The binder, a nanobody, covers a surface of ferrous iron transport protein A from Myxococcia that is made of several strands, a protruding loop and the flanks of neighbouring helices. All structures and outcomes here are computed, so they describe predicted binding and nothing has been measured.

Target sequence: MTVRLVDCRKGDRVRIVRLDAGHGASLQLIHLGLDVGHTVEVLQRSPLHGPVLVSHDGTEVAIGHGLAEKILVEKE

Starting nanobody: QVQLQESGGGLVQAGGSLRLSCKASGIISSFDFLTWYRQAPGKERELVALINSRDRTDTVDSVKGRFTISRDNVQNTVYLEMNNLKPEDTAVYYCNAQRDDSAFGYWGQGTQVTVSS

This is the structural model for those sequences.
């Protein structure tokens, strides 16, 4: 089932299936290793529409909520 | 690029207080969120408190009423005032500066807080 990254819960392991972000934001994600086909673990959602914290290969990345709305994932 | 440096950690007895500072080398008012996280050994990093660009704040339930986040845009510094500390608050505390439309955030190196019973 495909959902937005912002709709995932703490502890979910998800695979990125689509980046609906603009070209520049997609390149930022790719440079961080957060491209289609890669798996991340959702560590925390923040209140006040704050960042989504994920883990990728042991590296913690805080993704802005607006960008995270444009990252589509599937649960593993 | 912005560098963040945390300070103010240390060893404190349960019930005590500490004030953490996070000094930025750049303009903190340009970020949408300024956030304190913490990480205890063997555990995942977790949110503690955040403040947005309009000075609205929130804290995780386990520290609500005890911890307060604030900032000084002139000094480019974020603070975490921690009162009534408990052994469960023992962790490395990190500050983070983030924009809503970006995956590029800035992290400090962390400051250790140890609360003894």
């Amino acid at each position: 089932m495909t959902v937005r990254l912002v709709d995932c819960r703490k502890g979910d392991r998800v695979r990125i299936v689509r980046l609906d972000a603009g070209h520049g934001a997609s390149l930022q994600l790719i440079h961080l290793g957060l491209d289609v086909g890669h798996t991340v673990e959702v560590l925390q959602r923040s209140p006040l529409h704050g960042p989504v914290l994920v883990s990728h290969d042991g590296t913690e990345v805080a993704i802005g909520h607006g960008l995270a709305e444009k990252i589509l994932v599937e649960k593993e | 690029q912005v560098q963040l440096q945390e300070s103010g950690g240390g060893l404190v007895q349960a019930g005590g207080s500490l004030r953490l500072s996070c000094k930025a080398s750049g303009i903190i008012s340009s970020f949408d969120f300024l956030t304190w996280y913490r990480q205890a050994p063997g555990k995942e990093r977790e949110l503690v408190a955040l403040i947005n660009s309009r000075d609205r704040t929130d804290t995780v339930d386990s520290v609500k009423g005890r911890f307060t986040i604030s900032r000084d845009n002139v000094q480019n510094t974020v603070y975490l005032e921690m009162n009534n500390l408990k052994p469960e608050d023992t962790a490395v505390y990190y500050c983070n500066a983030q924009r809503d439309d970006s995956a590029f955030g800035y992290w400090g190196q962390g400051t250790q807080v140890t609360v003894s019973s």

Residues are numbered sequentially along each chain, not by an antibody scheme. Every replacement is in the binder, and each trial is made on, and compared with, the best design so far.

## Trial 1

What happens on changing aspartate 101 to asparagine in the CDR3 loop?

Prediction: The replacement is tolerated, with no clear gain, and the starting design stays. Aspartate only grazes the target's Gln28 and Leu67, and asparagine's contacts are equally faint. The negative charge appears dispensable here.

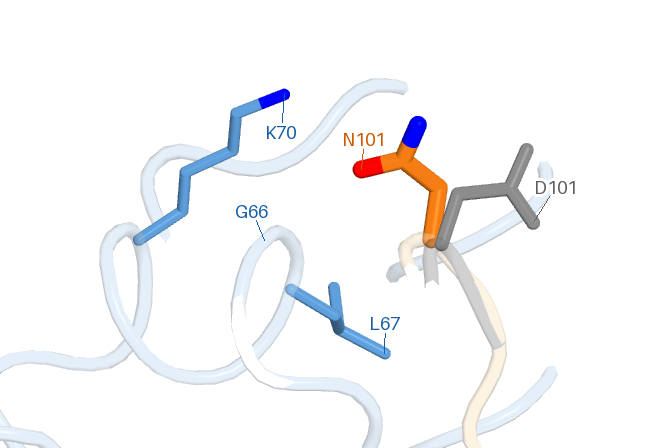
Aspartate 101 to asparagine near Gly66, Leu67 and Lys70, with the old side chain gray, the new one orange and the target blue. In every panel, a dashed line is a polar contact in that particular model; only those that persist from model to model count as bonds in the text.

## Trial 2

What does changing phenylalanine 33 to tyrosine do in CDR1?

Prediction: This is advantageous and becomes the best design so far. Phenylalanine rests on the target from Leu48 to Pro51. Tyrosine keeps most of that packing and adds hydrogen bonds to the backbone of the target's His49 and His65. Its hydroxyl probably anchors a ring that already fits.

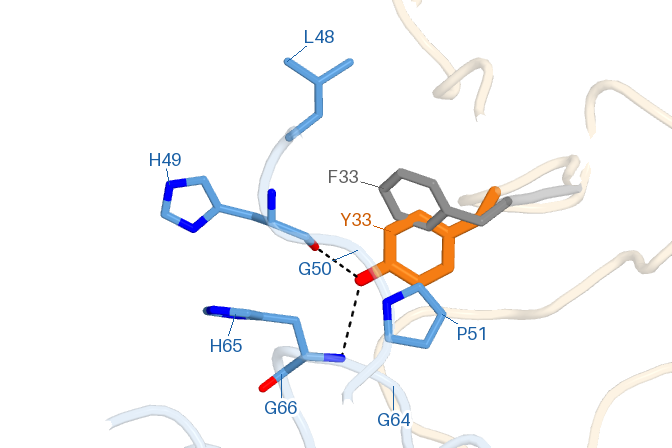
Phenylalanine 33 to tyrosine beside the target's His49, Pro51 and His65.

## Trial 3

How does aspartate 58 to lysine fare in CDR2?

Prediction: The charge reversal is damaging and is dropped. Both side chains lie against the target's Pro47 and Leu48, so the local contacts offer no explanation. Farther away, the binder's Asp100 loses its hydrogen bond to the target's His65 backbone.

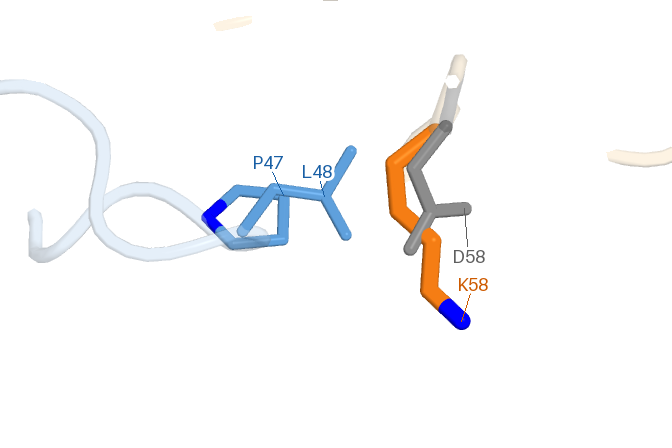
Aspartate 58 to lysine beside the target's Pro47 and Leu48.

## Trial 4

What follows from changing phenylalanine 104 to asparagine in CDR3?

Prediction: Strongly advantageous, this gives the new best design so far. Phenylalanine by now only skims the target's Gln28. Asparagine packs against the target's Val61 and hydrogen-bonds to the Ala62 backbone through both its side chain and its main chain. A strand's exposed edge offers polar partners, which likely suit an amide better than a ring.

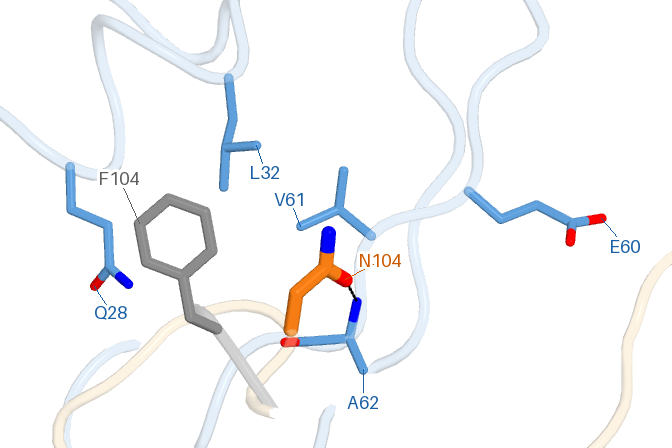
Phenylalanine 104 to asparagine near the target's Gln28, Val61 and Ala62.

## Trial 5

What if the same position goes from asparagine 104 to proline?

Prediction: The effect is severely damaging, and Asn104 stays. Proline touches the target's Leu32 but gives up the contacts with Val61 and Ala62. Having neither a backbone NH nor a polar side chain, it is poorly equipped to pair with a strand.

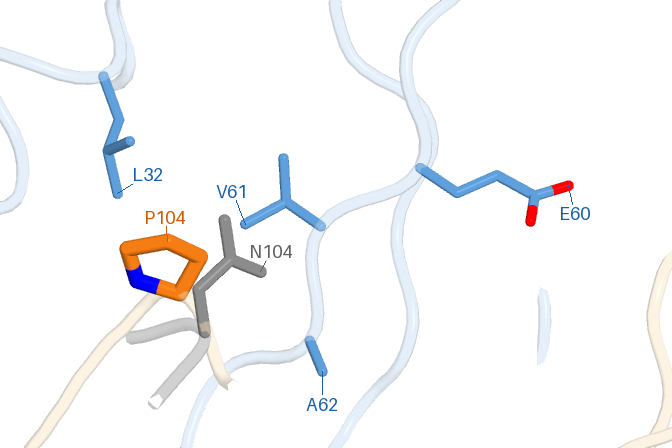
Asparagine 104 to proline near the target's Leu32, Val61 and Ala62.

## Trial 6

How do tyrosine 33 to histidine and alanine 103 to lysine work together?

Prediction: The pair is strongly damaging and is discarded. Histidine bonds to the backbone of the target's Leu48 and His49 but misses His65. In CDR3, lysine loses alanine's packing and main-chain hydrogen bond with the target's Gln28. Either replacement could be responsible.

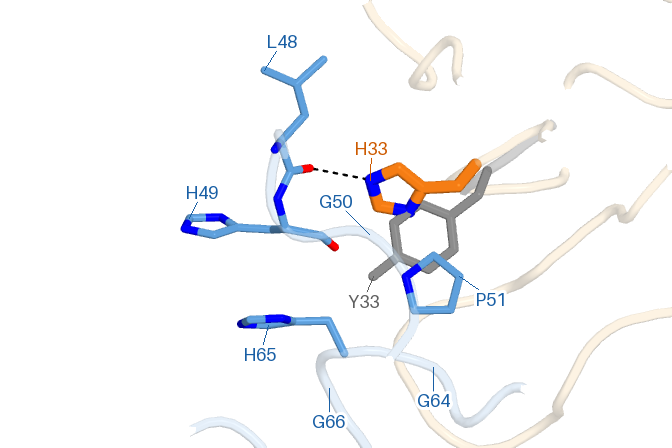
Tyrosine 33 to histidine near the target's Leu48, His49 and His65.

## Trial 7

What about tyrosine 33 to tryptophan with aspartate 101 to leucine?

Prediction: Together they are highly damaging, so neither is kept. Tryptophan lies against the target's His49, Gly50, Pro51 and His65 without tyrosine's hydrogen bonds. Leucine settles on the target's Gly66, where aspartate made little contact. The lost bonds are a plausible cause, though the effects cannot be separated.

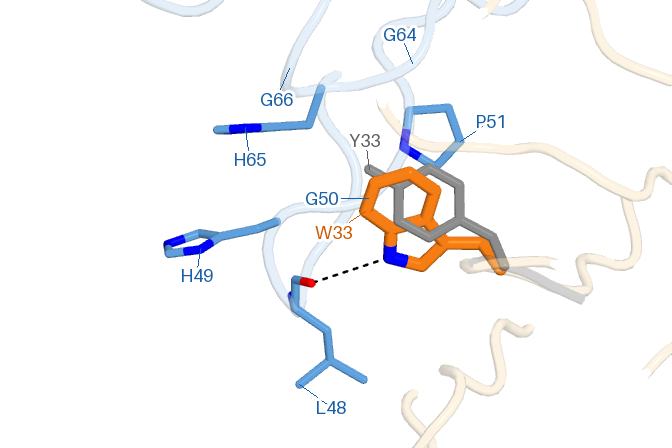
Tyrosine 33 to tryptophan near the target's His49, Pro51 and His65.

## Trial 8

What comes of leucine 50 to serine plus serine 102 to aspartate?

Prediction: This combination is very damaging and is set aside. In CDR2, the small polar serine loses leucine's hydrophobic contact with the target's Leu48. In CDR3, aspartate keeps the main-chain bond to the target's Gly64 but introduces a charge. The lost packing may matter, but it is not tested alone.

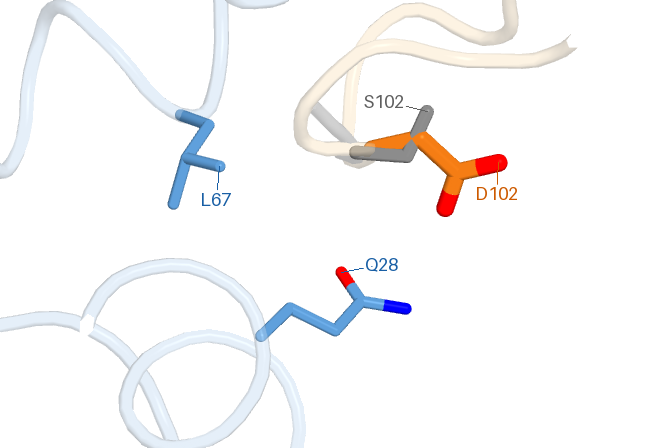
Serine 102 to aspartate near the target's Gln28 and Leu67.

## Trial 9

What is the effect of asparagine 104 to glutamate?

Prediction: Glutamate is severely damaging, and asparagine remains. The contacts with the target's Val61 and Ala62 give way to a faint brush with Gln28. Polarity alone seems insufficient: glutamate is longer, and its charged side chain cannot donate a hydrogen bond to a backbone carbonyl.

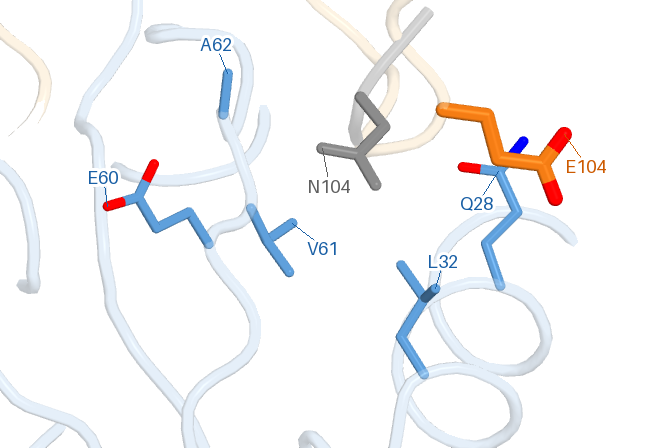
Asparagine 104 to glutamate near the target's Gln28, Val61 and Ala62.

## Trial 10

How does the design respond to alanine 103 to tyrosine?

Prediction: The replacement is damaging and is not retained. Tyrosine spreads over the target's Gln28, Leu32 and Val61, while alanine's main-chain bond to Gln28 disappears. More contact brings no benefit, perhaps because the ring is bulky for this spot beside the helix.

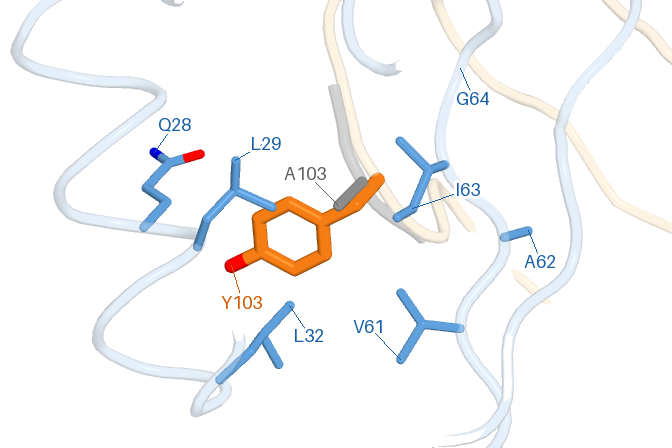
Alanine 103 to tyrosine near the target's Gln28, Leu32 and Val61.

## Trial 11

What do leucine 50 to isoleucine and threonine 57 to alanine do in CDR2?

Prediction: The pair is advantageous, and both enter the best design so far. Leucine packs against the target's Leu48, whereas isoleucine reaches Pro47 as well. Position 57 only grazes Leu48 before and after. A better hydrophobic fit on the loop is a reasonable guess, but neither replacement can take sole credit.

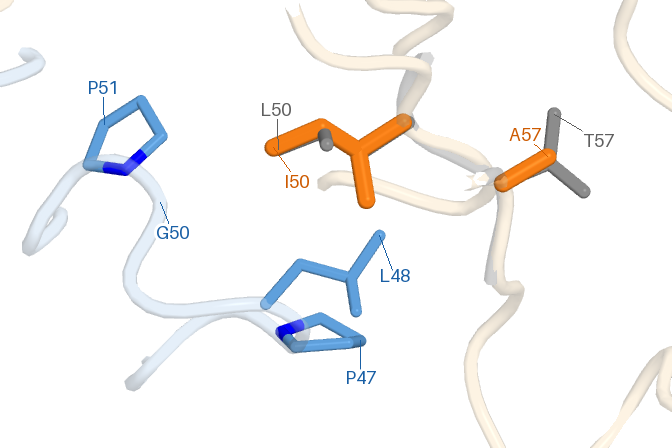
Leucine 50 to isoleucine and threonine 57 to alanine near the target's Pro47 and Leu48.

## Trial 12

What results from alanine 57 to threonine together with alanine 103 to phenylalanine?

Prediction: The outcome is damaging, so both alanines stay. The restored threonine remains marginal to the interface. Phenylalanine trades the main-chain bond to the target's Gln28 for broad packing that includes Leu29, Leu32 and Ile63. This resembles tyrosine at 103, although threonine may contribute.

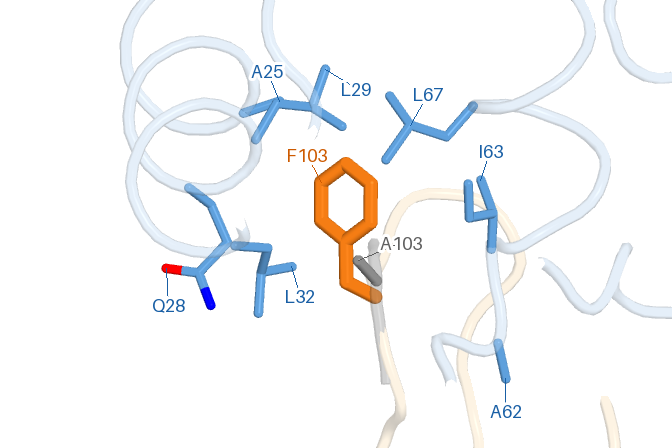
Alanine 103 to phenylalanine among the target's Gln28, Leu29, Leu32 and Ile63.

## Trial 13

How does aspartate 58 to lysine fare alongside asparagine 104 to glycine?

Prediction: Strongly damaging, the pair is rejected. Lysine keeps aspartate's contacts with the target's Pro47 and Leu48. Glycine preserves the main-chain bond to the target's Ala62 but loses the side-chain bond and the Val61 packing. Lysine alone is unfavorable in trial 3, so glycine's share is uncertain.

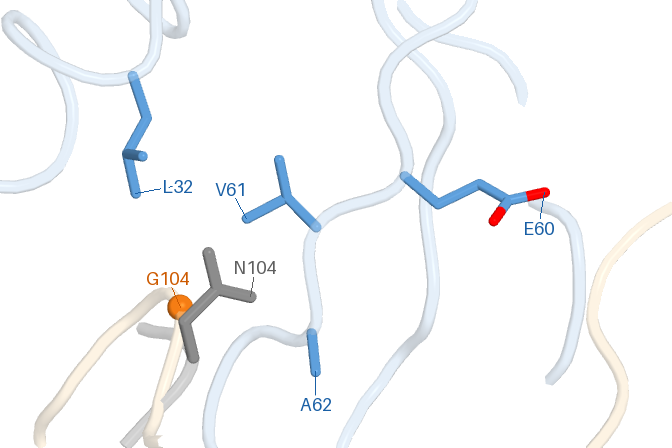
Asparagine 104 to glycine near the target's Val61 and Ala62.

## Trial 14

What happens with threonine 59 to proline in CDR2?

Prediction: It is highly damaging and goes no further. Threonine scarcely meets the target's Pro47, and proline has no lasting contact. However, the binder's Tyr33 and Asp100 both lose their bonds to the target's His65. Proline may constrain the backbone and shift how the nanobody sits.

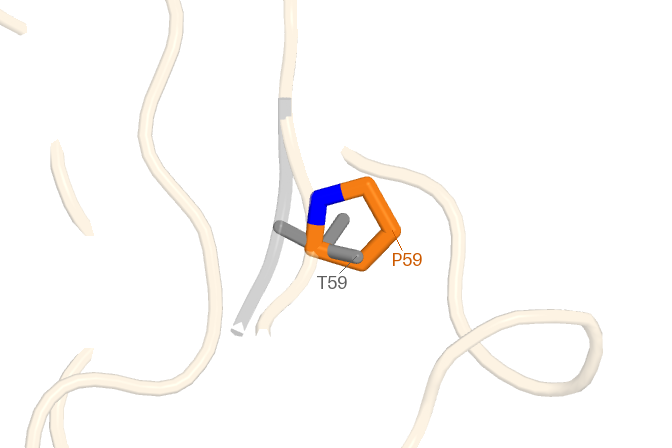
Threonine 59 to proline, with no target residue close enough to be drawn.

## Trial 15

What does alanine 103 to valine do?

Prediction: Valine is tolerated, leaving the outcome about level, so Ala103 stays. It exchanges the main-chain bond to the target's Gln28 for packing on Leu29 and Leu32. That bond therefore seems replaceable, and size is a likelier explanation for the result with tyrosine here.

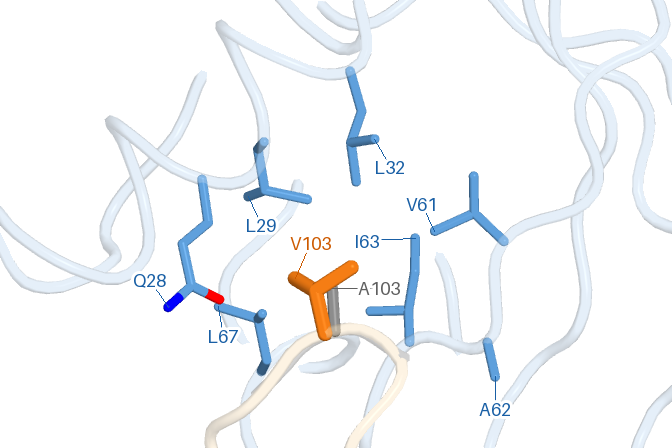
Alanine 103 to valine near the target's Gln28, Leu29 and Leu32.

## Trial 16

How does tyrosine 33 to glutamine turn out?

Prediction: The change is damaging, and tyrosine is retained. Glutamine touches the target's Gly50 but loses the Pro51 packing and the bonds to His49 and His65. The binder's Asp100 also loses hydrogen bonds. A flexible amide apparently cannot stand in for a rigid ring tipped with a hydroxyl.

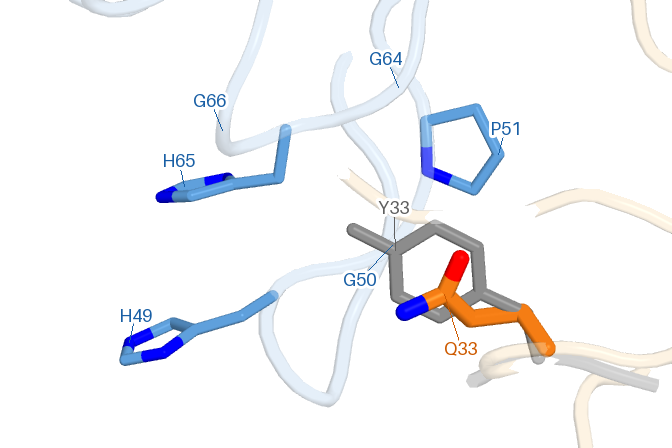
Tyrosine 33 to glutamine near the target's His49, Gly50, Pro51 and His65.

## Trial 17

What follows from serine 102 to glycine with alanine 103 to arginine?

Prediction: These are severely damaging together, and neither is adopted. Glycine keeps the main-chain bond to the target's Gly64. Arginine packs on the target's Gln28 and bonds to it through its side chain, in place of alanine's main-chain bond. Added flexibility or a bulky charge could each unsettle CDR3.

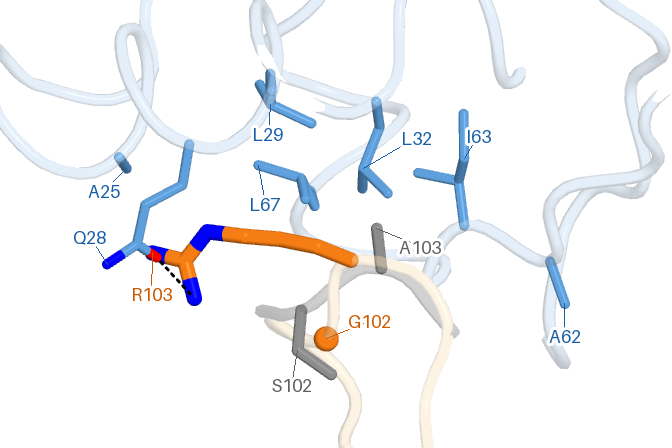
Serine 102 to glycine and alanine 103 to arginine near the target's Gln28, Leu29 and Leu32.

## Trial 18

What is the effect of aspartate 58 to valine?

Prediction: Valine is strongly damaging, so Asp58 stays. Like aspartate, it packs against the target's Pro47 and Leu48. Yet the binder's Ile50 loses Leu48, and its Tyr33 and Asp100 lose their bonds to the target's His65. Aspartate may help position the interface, though its own contacts do not show how.

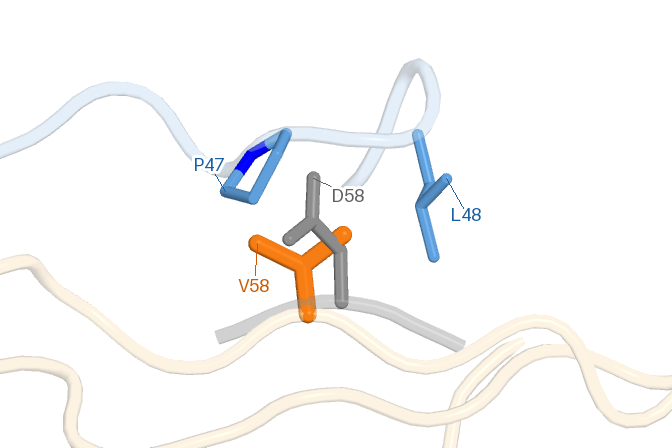
Aspartate 58 to valine beside the target's Pro47 and Leu48.

## Trial 19

How does arginine 56 to tryptophan fare in CDR2?

Prediction: It is tolerated without a clear benefit, and arginine stays. Each side chain just brushes the target's Leu48, which probably explains why such different chemistry matters so little.

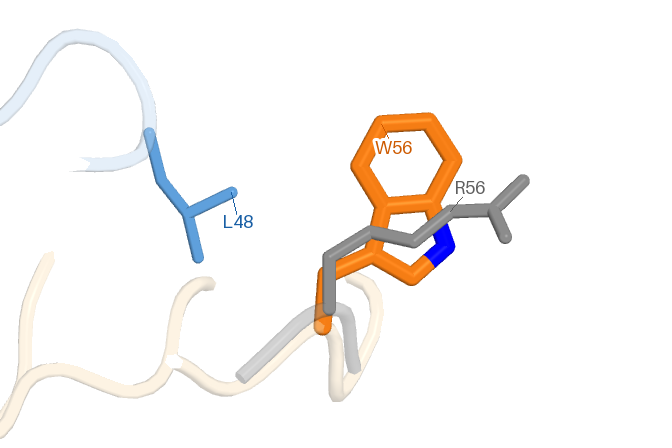
Arginine 56 to tryptophan near the target's Leu48.

## The best design

The best design overall comes from trial 11. It carries phenylalanine 33 to tyrosine, leucine 50 to isoleucine, threonine 57 to alanine and phenylalanine 104 to asparagine. It is predicted to bind far better than the starting nanobody, and its interface is modelled with confidence.

Final sequence: QVQLQESGGGLVQAGGSLRLSCKASGIISSFDYLTWYRQAPGKERELVAIINSRDRADTVDSVKGRFTISRDNVQNTVYLEMNNLKPEDTAVYYCNAQRDDSANGYWGQGTQVTVSS

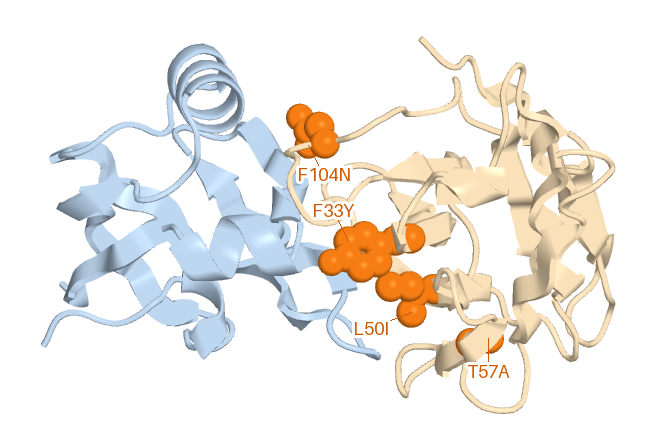
The final complex, with the target pale blue, the binder pale orange and side chains that differ from the start as orange spheres.

## What does this target want from a binder?

The predictions favor hydrogen bonds to the target's exposed backbone. The binder's Asn104 supplies a short amide for the strand at Val61 and Ala62, while its Tyr33 lays a ring on Gly50 and Pro51 and bonds to His49 and His65. That link to His65 is missing from every strongly damaging variant. The binder's Gln98, Asp100 and Ser102 add bonds to the target's backbone between Ala62 and Leu67, although their individual importance is not isolated.

At the target's Pro47 and Leu48, the favored arrangement is a hydrophobic Ile50, introduced together with Ala57, and a retained Asp58. The binder's framework residues Tyr37, Glu44, Arg45 and Leu47 also meet the target but are untested. Position 103 does best with a small nonpolar side chain, and the peripheral positions 56 and 101 each tolerate the single replacement tried.

The predictions argue against proline at 59 or 104, glutamate or phenylalanine at 104, glutamine at 33, lysine or valine at 58, and bulky side chains at 103, even when they add contact.